The target was a cupin domain-containing protein from Microbulbifer. Its site combined strands rich in aromatic side chains with neighbouring, more polar loops, and the binder was an antibody Fv. Nothing was measured here: all structures and outcomes were computed predictions.

Target sequence: MSKHHIMFEHESASTIETVDAPDFTSHENMSGWKARAVEDAGIFMFQFEIDPGAVEYPIHTSDEAWLAYVVSGHGTLYAGDAGENRTEGITYGAGDFITFKPNTPHGWVNGDDKSLILLAKVSHSV

Starting Fv, numbered sequentially along each chain: VH: EVQLVQSGAEVKKPGSSVKVSCKASGYTSSRPLYSWVRQAPGQGLEWMGEIIVVLGLTYYAQKFQGRVTITADESTSTAYMELSSLRSEDTAVYYCARPRVFAPDPYYWGQGTLVTVSS VL: NFMLTQPHSVSESPGKTVTISCTRSSGNIGSNPVQWYQQRPGSAPTTVIYRDDKRPSGVPDRFSGSIDSSSNSASLTISGLKTEDEADYYCQSFDDSVGEYVFGGGTKLTVL

Predicted structure:
Amino acid sequence: MSKHHIMFEHESASTIETVDAPDFTSHENMSGWKARAVEDAGIFMFQFEIDPGAVEYPIHTSDEAWLAYVVSGHGTLYAGDAGENRTEGITYGAGDFITFKPNTPHGWVNGDDKSLILLAKVSHSV
Amino acid sequence: EVQLVQSGAEVKKPGSSVKVSCKASGYTSSRPLYSWVRQAPGQGLEWMGEIIVVLGLTYYAQKFQGRVTITADESTSTAYMELSSLRSEDTAVYYCARPRVFAPDPYYWGQGTLVTVSS
Amino acid sequence: NFMLTQPHSVSESPGKTVTISCTRSSGNIGSNPVQWYQQRPGSAPTTVIYRDDKRPSGVPDRFSGSIDSSSNSASLTISGLKTEDEADYYCQSFDDSVGEYVFGGGTKLTVL
Repeated sequence: MSKHHIMFEHESASTIETVDAPDFTSHENMSGWKARAVEDAGIFMFQFEIDPGAVEYPIHTSDEAWLAYVVSGHGTLYAGDAGENRTEGITYGAGDFITFKPNTPHGWVNGDDKSLILLAKVSHSV
Repeated sequence: EVQLVQSGAEVKKPGSSVKVSCKASGYTSSRPLYSWVRQAPGQGLEWMGEIIVVLGLTYYAQKFQGRVTITADESTSTAYMELSSLRSEDTAVYYCARPRVFAPDPYYWGQGTLVTVSS
Repeated sequence: NFMLTQPHSVSESPGKTVTISCTRSSGNIGSNPVQWYQQRPGSAPTTVIYRDDKRPSGVPDRFSGSIDSSSNSASLTISGLKTEDEADYYCQSFDDSVGEYVFGGGTKLTVL
């Protein structure tokens, strides 16, 4: 069972609080994609667990920068245009870093293995 | 606890557009989806579309494709639904709904926004 | 595309049990989770059952949901009926073929 260990200063000493990590969850329009997130320390950290045969993640943009790391698995990352059309693709695999600059169209097609991808962005204050 | 507060009732003329807002409040560690559902007077519930904010994806019911635009502003925790080329049959209460966290979690509903389209 | 068909109305006495059906016209009811919403007159809907048979916090355990594959239907069962249960009830599921959520037509429950 994954944990989230939080270390912080309290009265000039270290304190550790431990909670369960969030469960992976899914959504019907994104069959084969499971996600979970932790937000702390000014970072929004997001994980995808992607099954073989998962639906394509269509070309989309974000107005924020994301940094991704491929923990395991492989697939194809597609560049896109403003009309949501694919322009070119590259393969990615375990150990790769991927940066999505703001407003950059992109999409994903998972390979034939389960993939685990970590993504992070600067947190919005809420 | 997540609370959804929608913008106030509107009276519109045929051919115009309406934009309804849905502001979520409360502390949360995630950015879930927002779903939009409408209900004409004396009628049932009708799904219009959704935005999955963290994924940057938007889906629309085919009936509304081309007339509806769903957006969100993560910095203000607010979702928007805009319906254009309004007709009298678009008179309805418009609801936003979202889970407290990602699924599996039940949907919580806003109070609804009455949009009346009359000449 | 499929439809979810509910009876237009049902009625029953306080303290009794009522079951509201939700029949899927094509494909399998078990392919996607079914939700149930309660809507009292003049109010927004509230969730009473999600993912076939789960109750949100605060929903009494006299509300239950079930799936029957043989009749291709979902059911909402309310035992120990109270007058406050008088409302419209809607089922909902997801249509994979078009990527859309589908609501049933709604059932008016009258508690006599």

Initially, heavy-chain V54, L55, L57 and F102 lay against a largely hydrophobic target surface that included M30, F44, F46, F48 and Y57. Heavy-chain E50 and Y59 and light-chain Y101 formed hydrogen bonds with the target's H27–N29 loop. Each mutant was made from, and compared with, the best design so far, called the parent sequence.

In the heavy-chain I52→H + L57→V mutant, predicted recognition of the target was far poorer. I52 had rested on target H27, and L57 on target M30, Y57, P58 and H60. The mutant could not be placed reliably, perhaps because histidine added polarity or valine lacked leucine's reach.

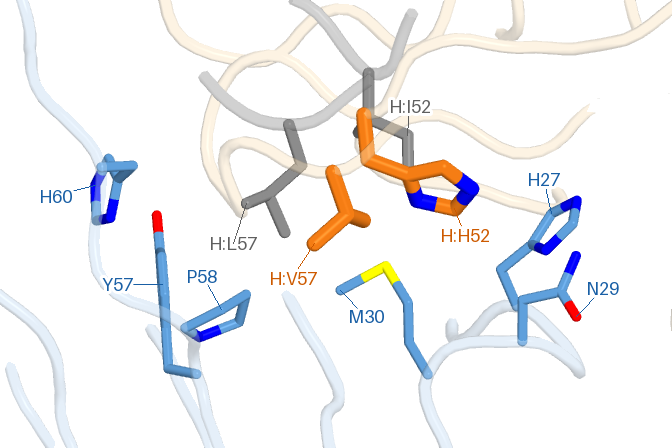
Heavy-chain I52→H + L57→V near target H27, M30 and Y57, with old side chains gray, new ones orange and target residues blue. The close-ups each come from a single predicted structure, whose polar contacts are dashed; only those that persist from model to model count as bonds in the text.

Heavy-chain E50→Q + light-chain G99→Y gave a much worse predicted binder, with no dependable docking geometry. E50 had hydrogen-bonded to target H27 and N29, while G99 had only grazed that asparagine. Removing the charge may have weakened those bonds, or tyrosine may have crowded the loop.

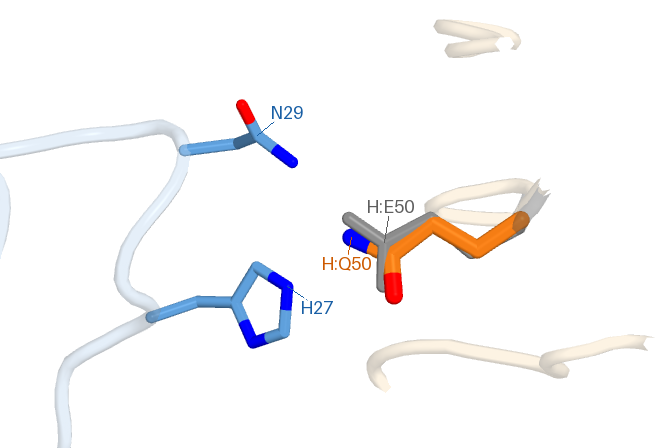
Heavy-chain E50→Q, overlaid on the parent complex, beside target H27 and N29.

For heavy-chain L33→Q + L57→Y, the computed consequence was a large loss in complex formation. L33 had scarcely reached target H27, whereas L57 had fitted against target M30, Y57, P58 and H60. An aromatic ring may have been too bulky there, although no trustworthy complex emerged to show it.

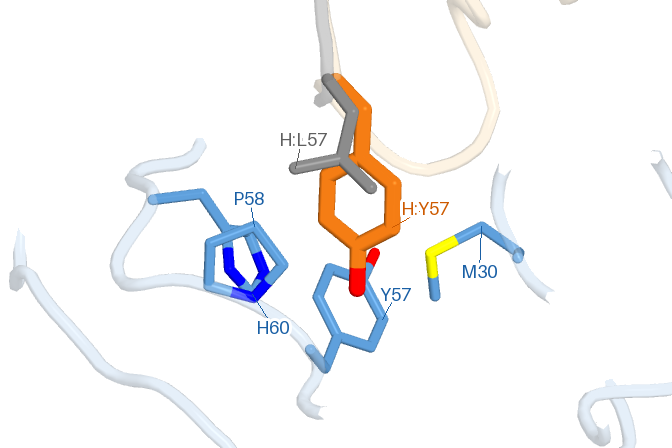
Heavy-chain L57→Y, overlaid on the parent complex, beside target M30, Y57, P58 and H60.

Heavy-chain S30→N + R31→M was expected to come out ahead of the parent sequence. Serine had merely brushed target F44; asparagine packed against it and hydrogen-bonded to target E39. Arginine had made no lasting contact, whereas methionine lay across target A37, F44 and F46, a patch suited to a flexible, nonpolar side chain. Either replacement could have supplied the gain, and both were carried forward.

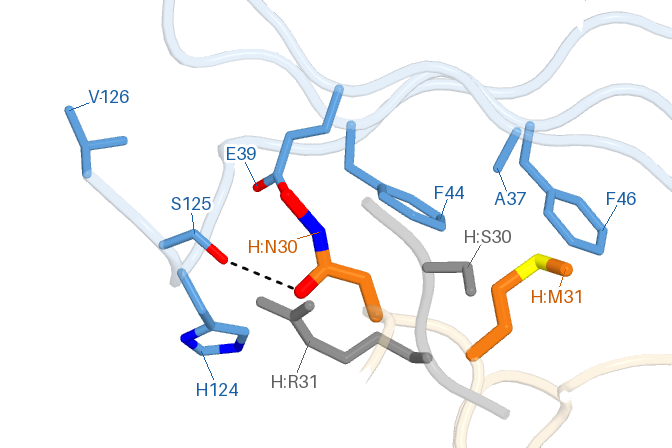
Heavy-chain S30→N + R31→M near target A37, E39, F44 and F46.

Under heavy-chain L55→I + L57→H + light-chain G99→N + Y101→T, the modelled interaction was strongly disfavoured. L55 had contacted target M30, F46, F48 and Y57, and Y101 had hydrogen-bonded to target E28. Altered branching at 55, polarity at 57 or shorter reach at 101 could each explain the absence of a convincing complex.

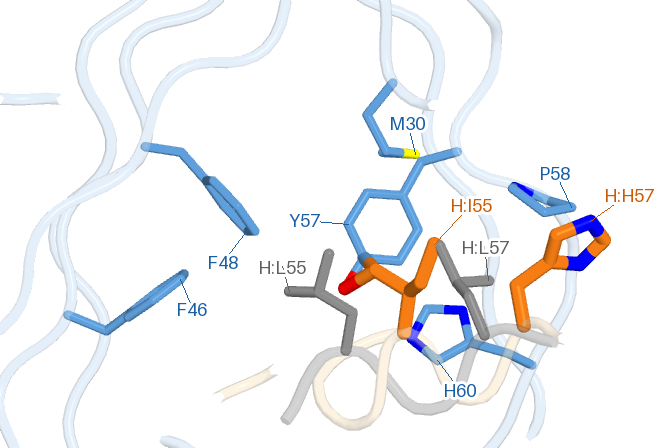
Heavy-chain L55→I + L57→H near target M30, F46, F48 and Y57.

After heavy-chain Y59→T + F102→Q, predicted affinity was much lower. Threonine lost tyrosine's packing on target N29 and its hydrogen bond to that residue's backbone. Glutamine bonded to target S26 but gave up phenylalanine's packing on target T25–H27, A35 and F46. The Fv shifted, and heavy-chain E50 lost its bond to target H27. The new polar contacts apparently could not replace two aromatic surfaces.

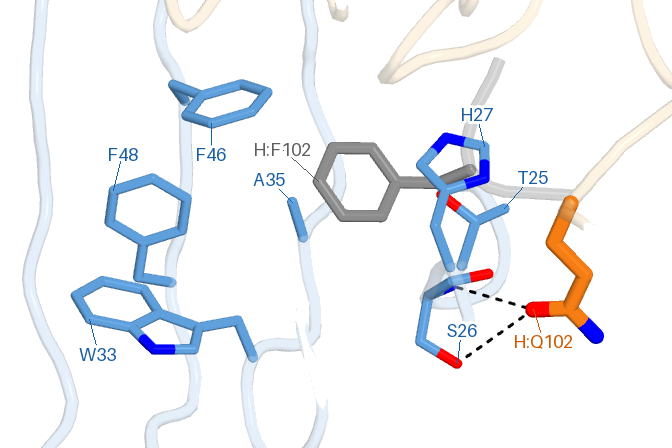
Heavy-chain F102→Q near target T25, S26, H27, A35 and F46.

In the heavy-chain E50→S + L55→I mutant, computed recognition was far poorer, leaving the Fv's position uncertain. Serine was probably too short to reach target H27 and N29 as glutamate had, and β-branched isoleucine may have fitted leucine's aromatic surroundings badly.

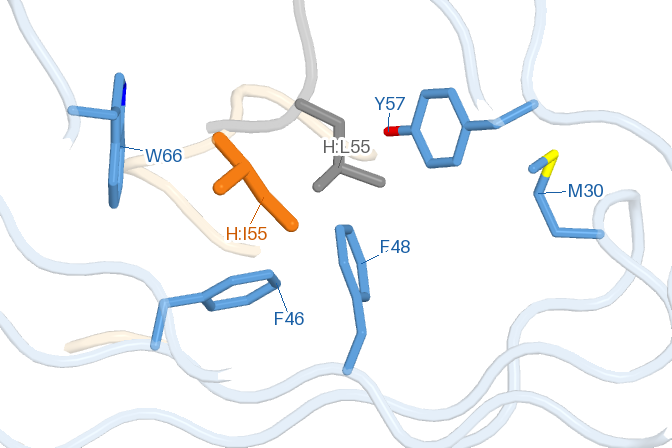
Heavy-chain L55→I near target M30, F46, F48 and Y57.

Heavy-chain V54→I + A103→V + D105→E + light-chain D53→N made a better predicted binder. Valine 54 had touched target F44 and W66 in the parent sequence; isoleucine, one carbon larger, also reached F46. Position 103 still only skimmed target T25, and the other two made no stable contact. Elsewhere, heavy-chain R98 gained a salt bridge to target E28, while heavy-chain L55 left target F46. Fuller hydrophobic packing was a plausible cause, though not isolated, and all four replacements entered the parent sequence.

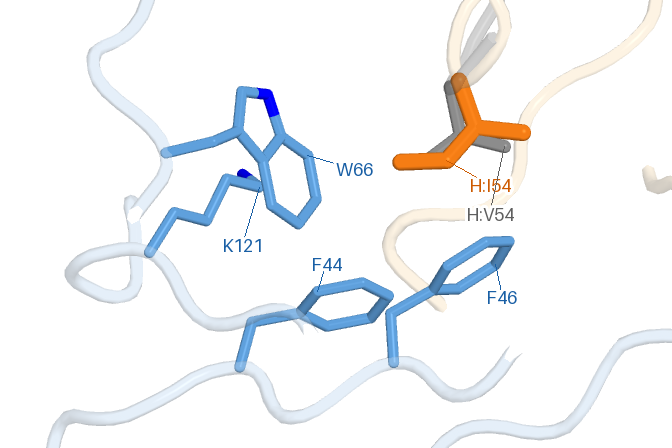
Heavy-chain V54→I near target F44, F46 and W66.

The modelled consequence of heavy-chain L33→T + Y59→T + F102→L + light-chain G99→H was a large loss of binding, with no well-defined complex. Y59 had held target N29, and F102 had spanned target S26, H27, A35 and F46. Losing these rings seemed the likeliest cause, since L33 and G99 had made only glancing contacts.

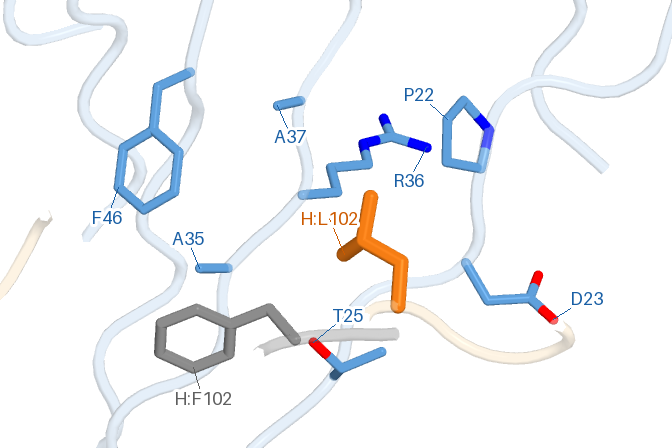
Heavy-chain F102→L near target T25, A35 and F46.

Heavy-chain N30→S + M31→R + I54→V + E105→D was predicted to fall far behind the parent sequence. These reversions removed the hydrogen bond to target E39 and methionine's packing on target A37, F44 and F46, although valine kept isoleucine's partners. Heavy-chain Y59 and R98 also lost their polar links to the target. This supported a role for positions 30 and 31 without separating them.

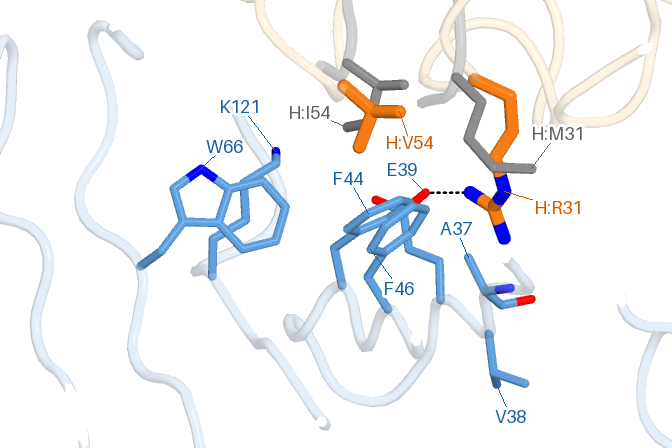
Heavy-chain M31→R + I54→V near target A37, F44, F46 and W66.

Under heavy-chain P32→T + light-chain E100→D, the predicted interaction was essentially unaffected. Neither position engaged the target before or after. Heavy-chain N30 gained a hydrogen bond to target K121, while heavy-chain I52 lost its packing on target H27 and heavy-chain R98 its salt bridge. The parent sequence was retained.

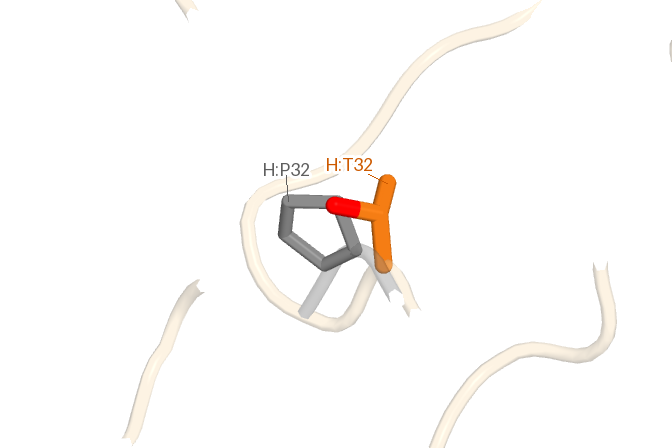
Heavy-chain P32→T, with no target residue close enough to draw.

After light-chain S97→T + E100→D, computed affinity was lower. Neither the old nor the new side chains made persistent target contacts. The heavy-chain R98 salt bridge disappeared, but it had also done so in the preceding mutant, so the contacts did not explain the decline.

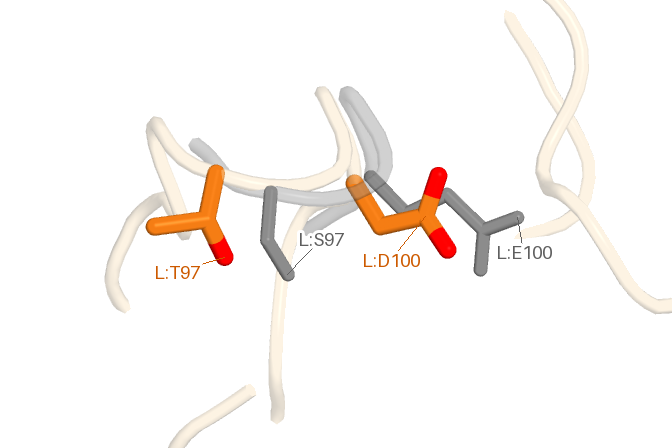
Light-chain S97→T + E100→D, with no target residue nearby.

Heavy-chain P99→S + light-chain V98→T brought little change in predicted binding and was not adopted. Both positions remained without steady target partners. The salt bridge to target E28 was again absent, suggesting that it was dispensable.

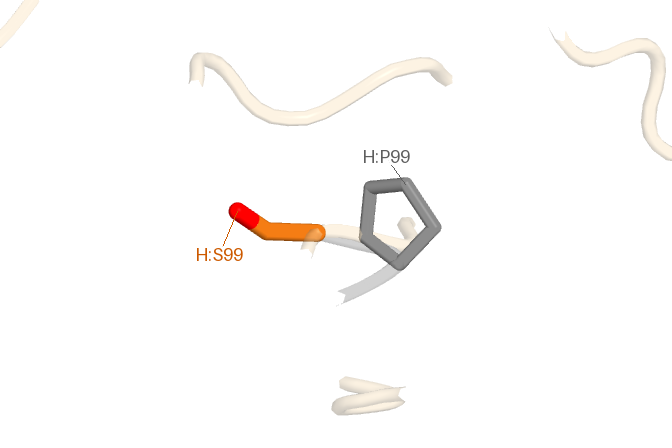
Heavy-chain P99→S, with no target residue in drawing range.

For heavy-chain I54→M + G56→Y + Y59→Q + F102→N, predicted complex formation suffered a large loss, and no reliable arrangement was found. The rings that had covered target N29 and F46 were gone, and the contact with target W66 may have changed. Tyrosine might also have clashed where glycine had skirted target H60 and T61.

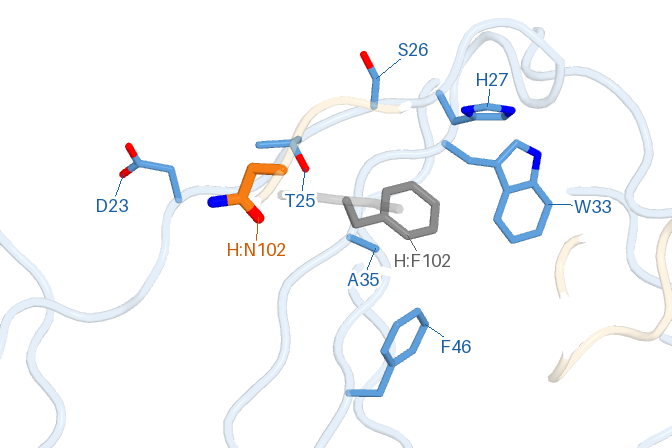
Heavy-chain F102→N, overlaid on the parent complex, near target S26, H27, A35 and F46.

Heavy-chain T28→R + N30→Y + light-chain F94→Y + V98→T was expected to trail the parent sequence by a wide margin. Y30 packed on target A37 and F44 but lacked the bond to target E39, and heavy-chain M31 traded target F44 for A35. Light-chain Y94 added a hydrogen bond to target N29, while the other replaced positions stayed unengaged. Disruption around heavy-chain position 30 may have outweighed the added contacts.

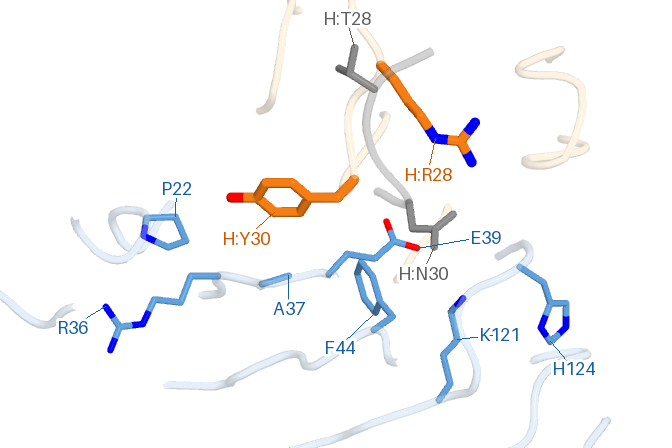
Heavy-chain T28→R + N30→Y near target A37, E39 and F44.

With heavy-chain E50→T + L57→V + light-chain F94→N + Y101→S, the computed interaction was heavily disfavoured and its geometry unresolved. E50, F94 and Y101 had surrounded target H27–N29, and L57 had met target M30, Y57 and P58. Every replacement was smaller, probably leaving gaps at both patches.

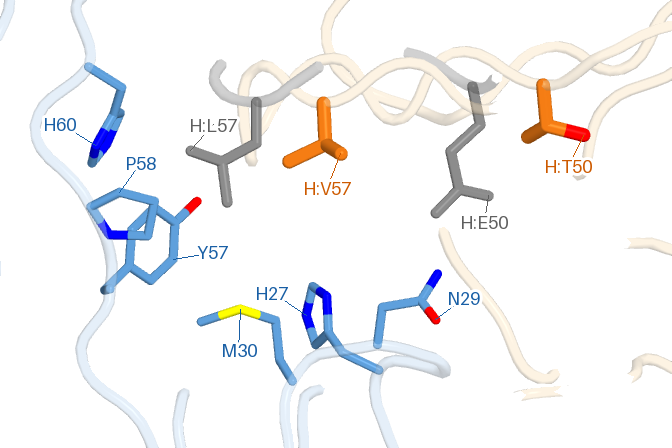
Heavy-chain E50→T + L57→V near target H27, N29, M30 and Y57.

The best design overall carried heavy-chain S30→N + R31→M + V54→I + A103→V + D105→E + light-chain D53→N. It was predicted to bind far better than the starting Fv, with moderate confidence in its interface.

Final Fv: VH: EVQLVQSGAEVKKPGSSVKVSCKASGYTSNMPLYSWVRQAPGQGLEWMGEIIVILGLTYYAQKFQGRVTITADESTSTAYMELSSLRSEDTAVYYCARPRVFVPEPYYWGQGTLVTVSS VL: NFMLTQPHSVSESPGKTVTISCTRSSGNIGSNPVQWYQQRPGSAPTTVIYRDNKRPSGVPDRFSGSIDSSSNSASLTISGLKTEDEADYYCQSFDDSVGEYVFGGGTKLTVL

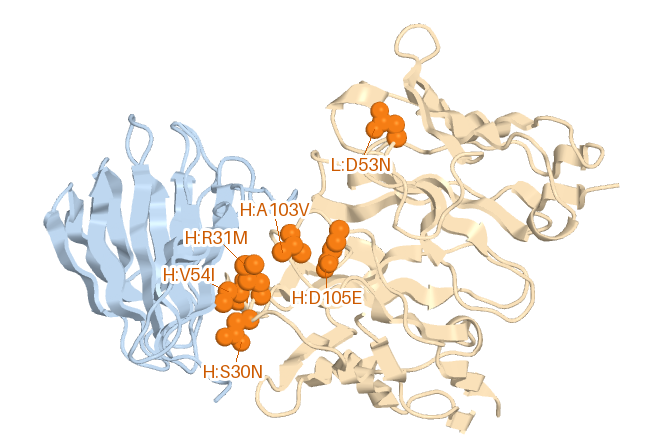
The final complex, with the target pale blue, the Fv pale orange and side chains that differ from the start as orange spheres.

On this target, the predictions favoured nonpolar heavy-chain M31 and I54 over target F44 and F46, with a compact hydrogen-bond donor, heavy-chain N30, beside target E39. They also favoured keeping heavy-chain leucines 55 and 57 against target M30 and Y57, and enclosing the target's T25–N29 loop with acidic heavy-chain E50 and the rings of heavy-chain Y59 and F102 and light-chain F94 and Y101. Because replacements always came in groups, these individual assignments remained inferences. Mutants altered only outside the contact surface offered no predicted gain, and the combinations to avoid were those that removed the glutamate, reshaped the two leucines, stripped away the rings or gave up heavy-chain N30 and M31.